Side-chain swaps in a nanobody against UPF0102 protein HYY90_01705

The target was UPF0102 protein HYY90_01705, from an unclassified member of Candidatus Omnitrophota.

Target sequence: MATEPQRRLNGRTSSRQQLGARSEELAARVLTSRGYRIAARNVRYPVGELDLVAWDGDTLCFVEVRATSSSQWGGGLASITPDKRRRLIRAARWYLARGAEPPREVRFDVVAIQWDVPASPTSELVQGAFTAD

Starting nanobody, numbered sequentially along the chain: EVQLLESGGGLVQPGGSLRLSCAASGFAFGNSVMYWVRQAPGKGPEWVSTIIGIVDITYYADSVKGRFTISRDNSKNTLYLQMNSLRAEDTAVYYCAKYVSRKGRPSKLYRGQGTLVTVSS

Backbone model:
Amino acid sequence: MATEPQRRLNGRTSSRQQLGARSEELAARVLTSRGYRIAARNVRYPVGELDLVAWDGDTLCFVEVRATSSSQWGGGLASITPDKRRRLIRAARWYLARGAEPPREVRFDVVAIQWDVPASPTSELVQGAFTAD
Amino acid sequence: EVQLLESGGGLVQPGGSLRLSCAASGFAFGNSVMYWVRQAPGKGPEWVSTIIGIVDITYYADSVKGRFTISRDNSKNTLYLQMNSLRAEDTAVYYCAKYVSRKGRPSKLYRGQGTLVTVSS
């Protein structure tokens, strides 16, 4: 009995995969236009994942990409929940543990993208979106 | 702006212990990568330890591994260096330090005035 629900689920999955890929590519362009240098993309660990890792000068930035096609997702798009923060910190620990040298600074940034106008998405870069406190 | 003030130095015998403190202000302490650096008389600066604050990853020079522990207390904006099993070669002025980013320029290292640790019989 795998008919209409599977078709809807597959369609949504394909649309989310396309939106995610478009959002990440736009975020990378936003970062590059601001002078960042992309170090890694889609880094996956058992404890979590990192969307983009990029250098802002001497600062190593872990960049979370947030996106929506709904205008109902208001001004909180760039905000990171405590649970998401913990997952990002765990993933960043794994990334940093594999490096030979500590970076001079570390920061967590967010690129928030709204696709509510399909041909003209808006984006916002929030540097230092959360702290350890 | 950035202010760092080291304390806790003094005269100790070999094998002794000291805990250094670094009171910090003027920046987001919890996110910061913080350093301990030391300078022995007549020598250049030597990196001792680093903590990446937001993820609590620590690094140590080989000369201090197993004897020194870097830590922090975000509620007090304070960085610590616990020094155990001290040796004469640990005698130095100890500084806490951080790099500060500057737009369009390399980051700049800021350090405090330092605190003297003398390890002598």

All structures and outcomes here were predicted rather than measured, and real binding may differ.

The first round made three swaps in the binder, V33K, Y35M and V55E, and came out far behind the starting design in the prediction. Val33 had rested against target Arg104 and Glu105, Tyr35 had hydrogen-bonded to the backbone of target Pro103, and Val55 had nestled against Ile89, Arg93 and Leu96 on a target helix. The variant could not be placed reliably. Charging two closely packed positions was a plausible cause, though the swaps could not be judged separately.

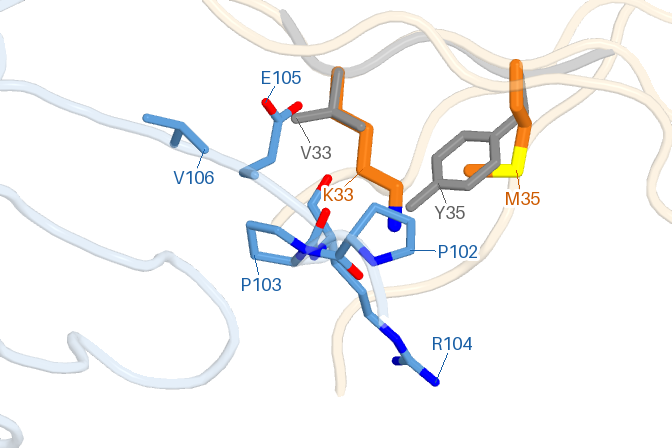
V33K and Y35M overlaid on the earlier pose beside target Pro102 to Val106, with old side chains gray, new ones orange and target residues blue. The close-ups each come from a single predicted structure, whose polar contacts are dashed; the text goes by what most predictions agree on, which may be fewer bonds.

With the starting design as the current lead, round two tried G30V, Y99D and P106K, and was predicted to bind far worse. Binder Val30 reached target Thr131, and Asp99 added a salt bridge to target Arg104, against which Tyr99 had simply packed. Lys106 found no stable partner. Meanwhile binder Asn31 left target Thr131 and Ala132 for a backbone hydrogen bond with target Val106. This rearrangement of CDR1 may have cost more than the new contacts supplied.

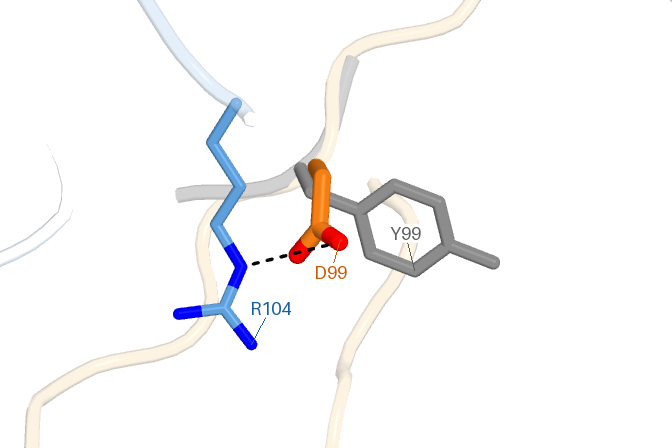
Y99D beside target Arg104, with the old binder overlaid on the new pose.

Round three, G30S and N31D, left the prediction essentially unchanged. Binder Ser30 only grazed target Ala132, as glycine had. Asp31, similar in shape to asparagine, preserved both the packing on target Thr131 and the hydrogen bond to the Ala132 backbone. The swaps appeared tolerated but were not kept.

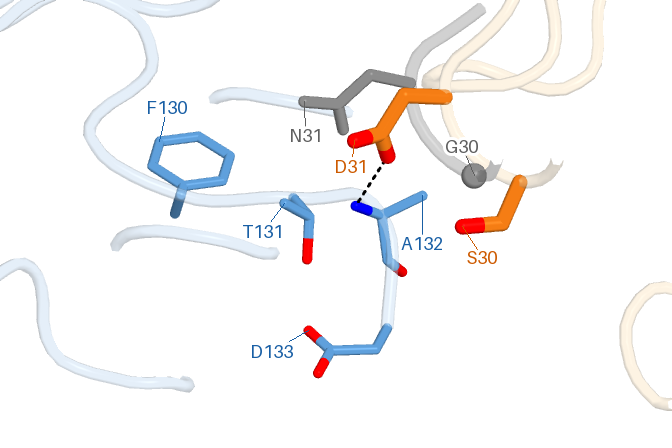
N31D and G30S beside target Phe130, Thr131, Ala132 and Asp133.

In round four, S32T, V55I and Y59L were together computed to be unfavorable. Binder Thr32 gained a hydrogen bond to target Glu105, Ile55 added target Ala92 and Phe108 to valine's contacts, and Leu59 stayed on target Pro102. Binder Ile57, however, lost target Leu96. The contacts did not clearly explain the result, and the additions were no guarantee of a better design.

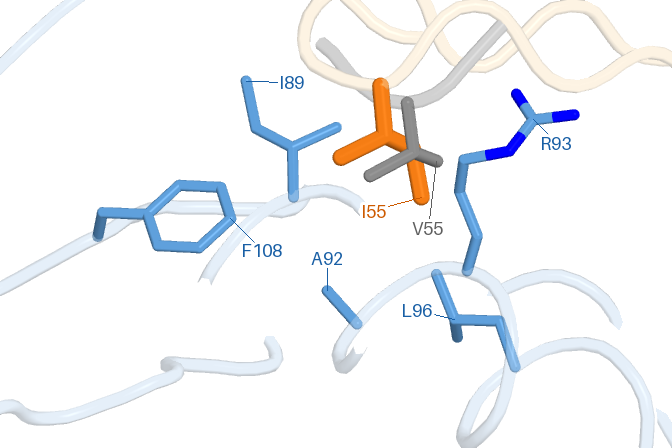
V55I among target Ile89, Ala92, Arg93, Leu96 and Phe108.

Round five paired D56E with Y59E and came out behind in the prediction. Binder Glu56 retained the backbone hydrogen bond to target Arg93, but Glu59 gave up tyrosine's contact with target Pro102. Binder Thr50 also lost Pro102, while Tyr35 and Ile52 lost their interactions with target Pro103. These prolines offer a largely nonpolar surface, which probably suited an aromatic ring better than a carboxylate.

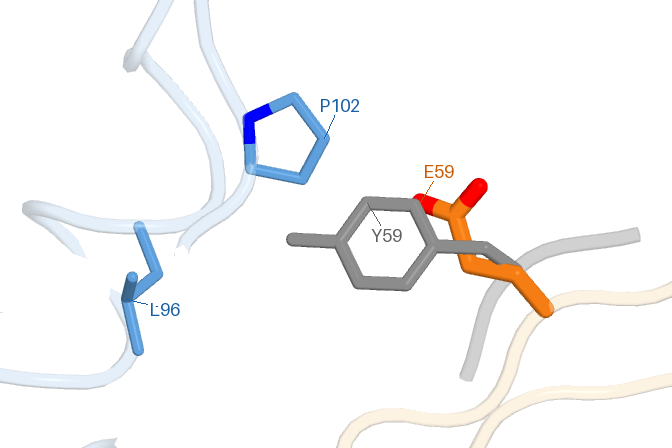
Y59E near target Leu96 and Pro102.

The sixth round combined G30Y, N31R and Y99M, giving a variant predicted to bind much worse. In the current lead, the small Gly30 and Asn31 lay by the target's C-terminal residues, and Tyr99 leaned on target Arg104. No dependable arrangement of the complex emerged after the swaps. Two bulky side chains may have crowded CDR1, although removing the ring at binder position 99 could also have mattered.

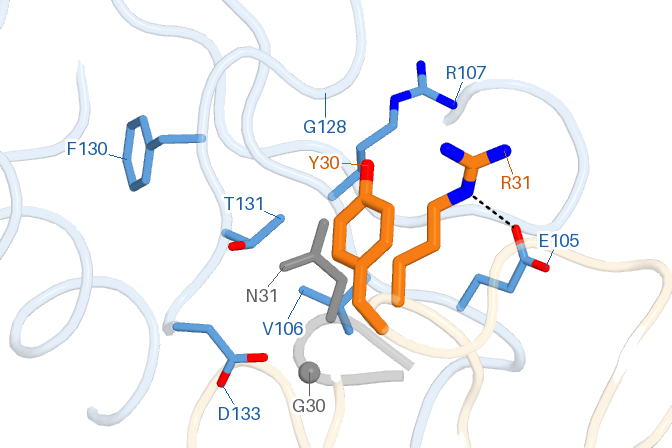
N31R and G30Y with target residues including Glu105, Val106, Phe130 and Thr131.

Round seven changed three consecutive CDR2 residues through V55Y, D56E and I57Q, and was computed to be strongly unfavorable. This stretch had lain along the target helix, with Val55 and Ile57 both against target Arg93 and Leu96. The variant's position was uncertain, but tyrosine may have been too large for valine's place, and glutamine would have offered less nonpolar surface than isoleucine.

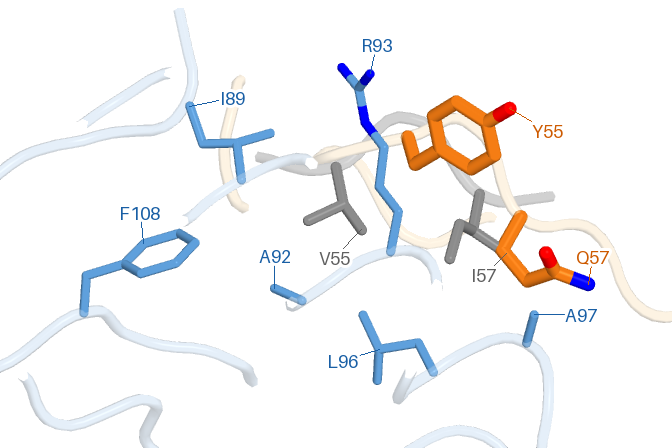
V55Y and I57Q with target Ile89, Ala92, Arg93, Leu96, Ala97 and Phe108.

G53L and V55D, in round eight, were predicted to make the nanobody bind worse. Binder Gly53 had skimmed target Ala132, and leucine made no lasting contact. Asp55 formed a salt bridge with target Arg93 but abandoned Ile89 and Leu96, while binder Ile52 came away from target Pro103 and Val106. The charge pair apparently did not repay the lost hydrophobic packing.

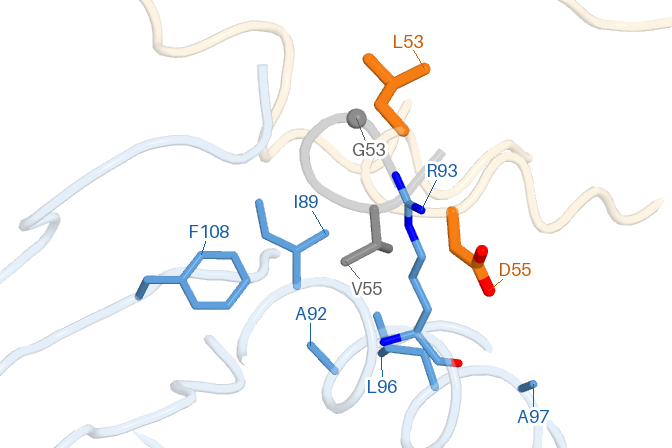
V55D and G53L with target residues including Ile89, Arg93 and Leu96.

Round nine introduced G30M, V33H and I57W, and fell far behind in the prediction. All three enlarged the binder where it had approached the target: position 30 by target Ala132, position 33 by Arg104 and Glu105, and position 57 by Arg93 and Leu96. Crowding was a reasonable guess, but there was no trustworthy pose to confirm it.

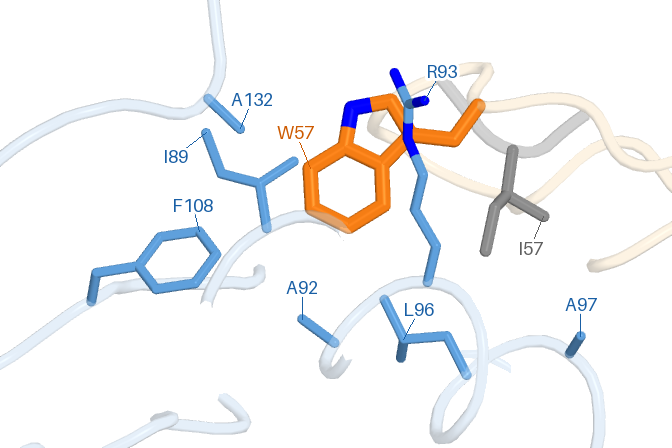
I57W with target residues including Arg93, Leu96 and Ala97.

For round ten the swaps were I52Y and I57D, and the computed effect was highly unfavorable. Binder Ile52 had fitted among target Leu96, Pro103 and Val106, with Ile57 also covering Leu96. The variant had no well-defined placement. A larger ring in this hydrophobic cluster and a charge at its edge could each have disturbed it.

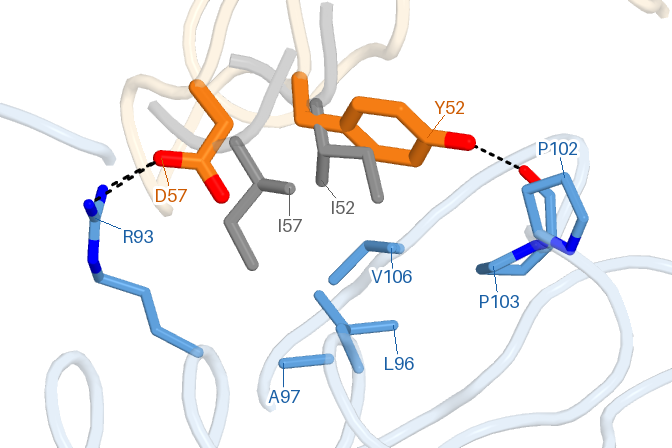
I52Y and I57D with target residues including Arg93, Leu96, Pro103 and Val106.

Round eleven tested T50Y and I57E, which came out about level with the current lead in the prediction. Binder Tyr50 touched target Pro102 as threonine had, although binder Tyr59 lost that contact. Glu57 traded packing on target Leu96 for a salt bridge with Arg93. Gains and losses seemed to balance, so an acid at position 57 was tolerable in this combination. The starting design remained the current lead.

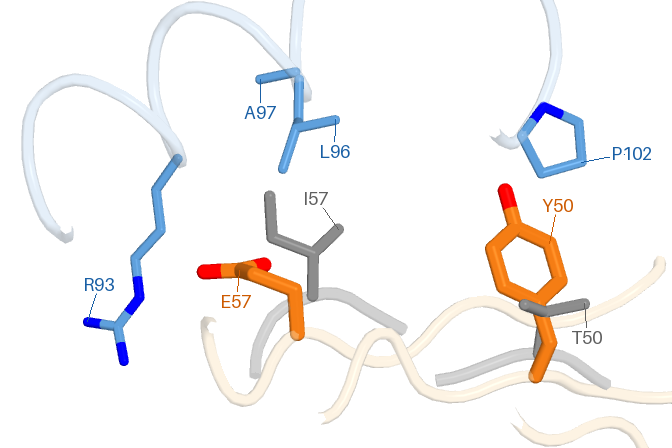
I57E and T50Y beside target Arg93, Leu96, Ala97 and Pro102.

Round twelve brought together I57L, K103G and P106S, and the variant was predicted to bind better. Binder Leu57 kept target Leu96 and exchanged Arg93 for Ala97, while Ile54 gained target Ile89. In CDR3, position 103 still had no regular partner and position 106 only brushed target Asp58, but binder Arg105 now met target Gly35 and formed a salt bridge with target Asp56. Either leucine's different branching or an adjustment of CDR3 could have helped. All three swaps passed into the current lead.

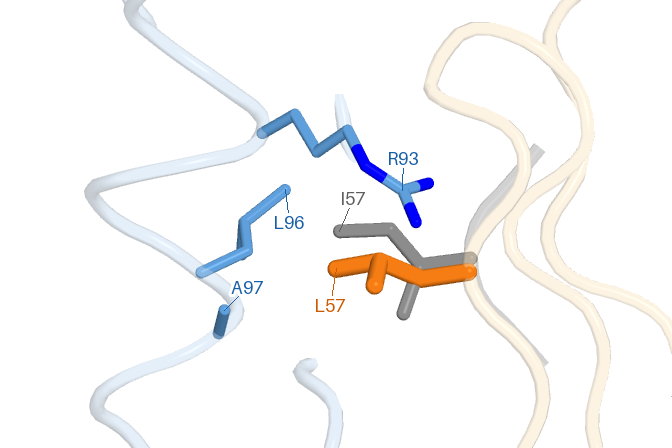
I57L beside target Arg93, Leu96 and Ala97.

Added to that design in round thirteen, N31D and G53M were computed to be favorable. Binder Asp31 preserved asparagine's contacts with target Thr131 and Ala132, and Met53, like the glycine before it, did not consistently touch the target. Binder Val33 lost its backbone hydrogen bond to target Glu105, so the contacts left the gain unexplained. N31D had been part of a neutral pair earlier, but in a different background, which prevented crediting methionine alone. Both swaps were kept.

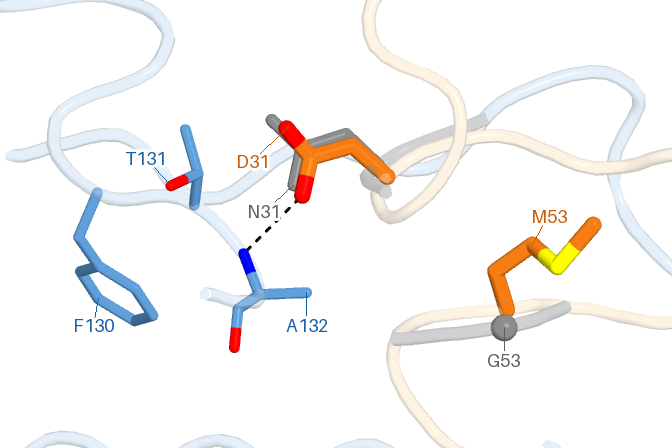
N31D and G53M near target Phe130, Thr131 and Ala132.

Round fourteen made A28S and Y35N and came out ahead in the prediction. Binder position 28 lay off the interface before and after. Tyr35 by now only grazed target Pro102, Pro103 and Arg104, and the shorter asparagine made no persistent contact. Elsewhere, binder Ser107 gained packing on target Asp58, while Ile52 lost target Pro102 and Arg105 lost a hydrogen bond to target Arg34. Any benefit was probably indirect, perhaps from removing an underused ring. This variant became the current lead.

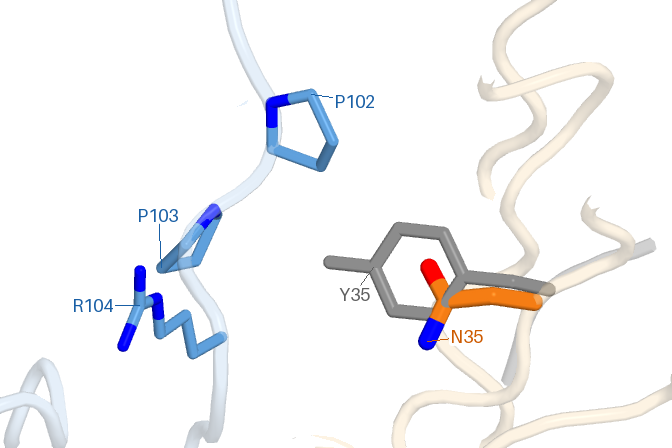
Y35N near target Pro102, Pro103 and Arg104.

With T50N, R105K and S106E, the design in round fifteen was predicted to bind worse. Binder Asn50 stayed on target Pro102, and Glu106 made a salt bridge to target Arg104, where serine had merely brushed target Asp58. Lys105, however, lost arginine's contact with target Gly57, and binder Val33 parted from target Val106. The lost packing may have outweighed the new charge pair, and the swaps were dropped.

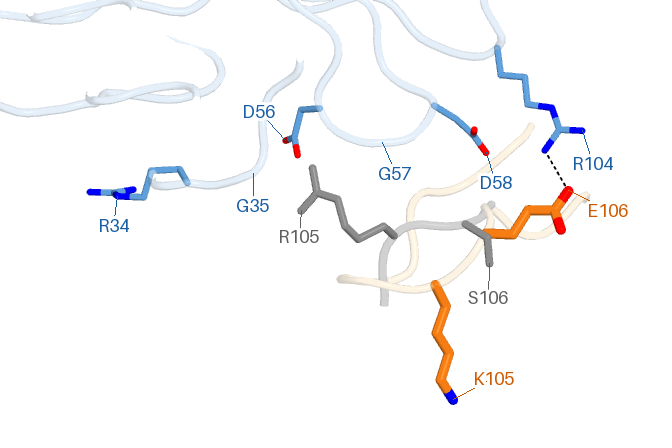
R105K and S106E with target Arg34, Gly35, Asp56, Gly57, Asp58 and Arg104.

The best design overall came from round fourteen and carried A28S, N31D, Y35N, G53M, I57L, K103G and P106S. It was predicted to bind far better than the start, with a confidently modelled interface.

Final sequence: EVQLLESGGGLVQPGGSLRLSCAASGFSFGDSVMNWVRQAPGKGPEWVSTIIMIVDLTYYADSVKGRFTISRDNSKNTLYLQMNSLRAEDTAVYYCAKYVSRGGRSSKLYRGQGTLVTVSS

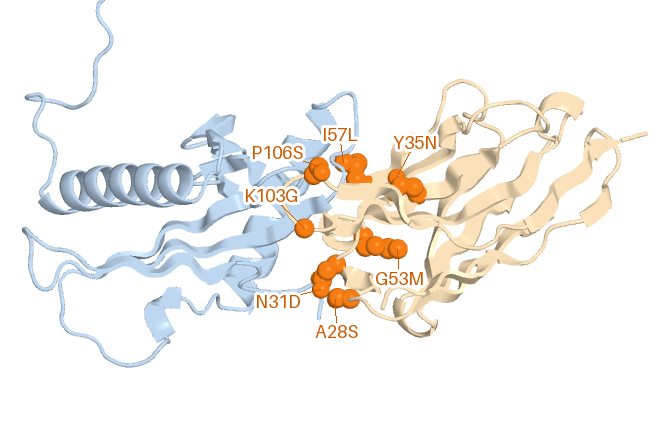
The whole final complex, with the target pale blue, the binder pale orange and side chains that differ from the start as orange spheres.

Against this target, the predictions favored a hydrophobic CDR2 with aliphatic side chains of moderate size. Binder Ile52 lay against target Leu96, Pro103 and Val106, and Ile54 against Ile89, Phe108, Thr131 and Ala132. Val55 and Leu57 covered the target helix from Ile89 to Ala97, with the backbone of binder residues 55 and 56 hydrogen-bonded to target Arg93. Every variant that replaced Val55 fell behind, although each carried other swaps too.

Around that core, the predictions favored a compact Asp or Asn at binder position 31, Val33 against target residues 104 to 106, and Thr50 and Tyr59 on target Pro102. In CDR3, Lys98 paired with target Glu105, Tyr99 rested on target Arg104, Arg105 touched target Gly57, and the small, polar Ser107 hydrogen-bonded to target Asp58 and Arg104.

Since no swap was tested alone, the cautions apply to combinations. The predictions disfavored those that put much larger residues at binder positions 30, 31, 33, 52, 55 or 57, or charges at 33, 55 or 59. Salt bridges made directly by a swapped residue never accompanied an improvement, and the favored designs were those that kept their close nonpolar fit to the target's helix and proline pair.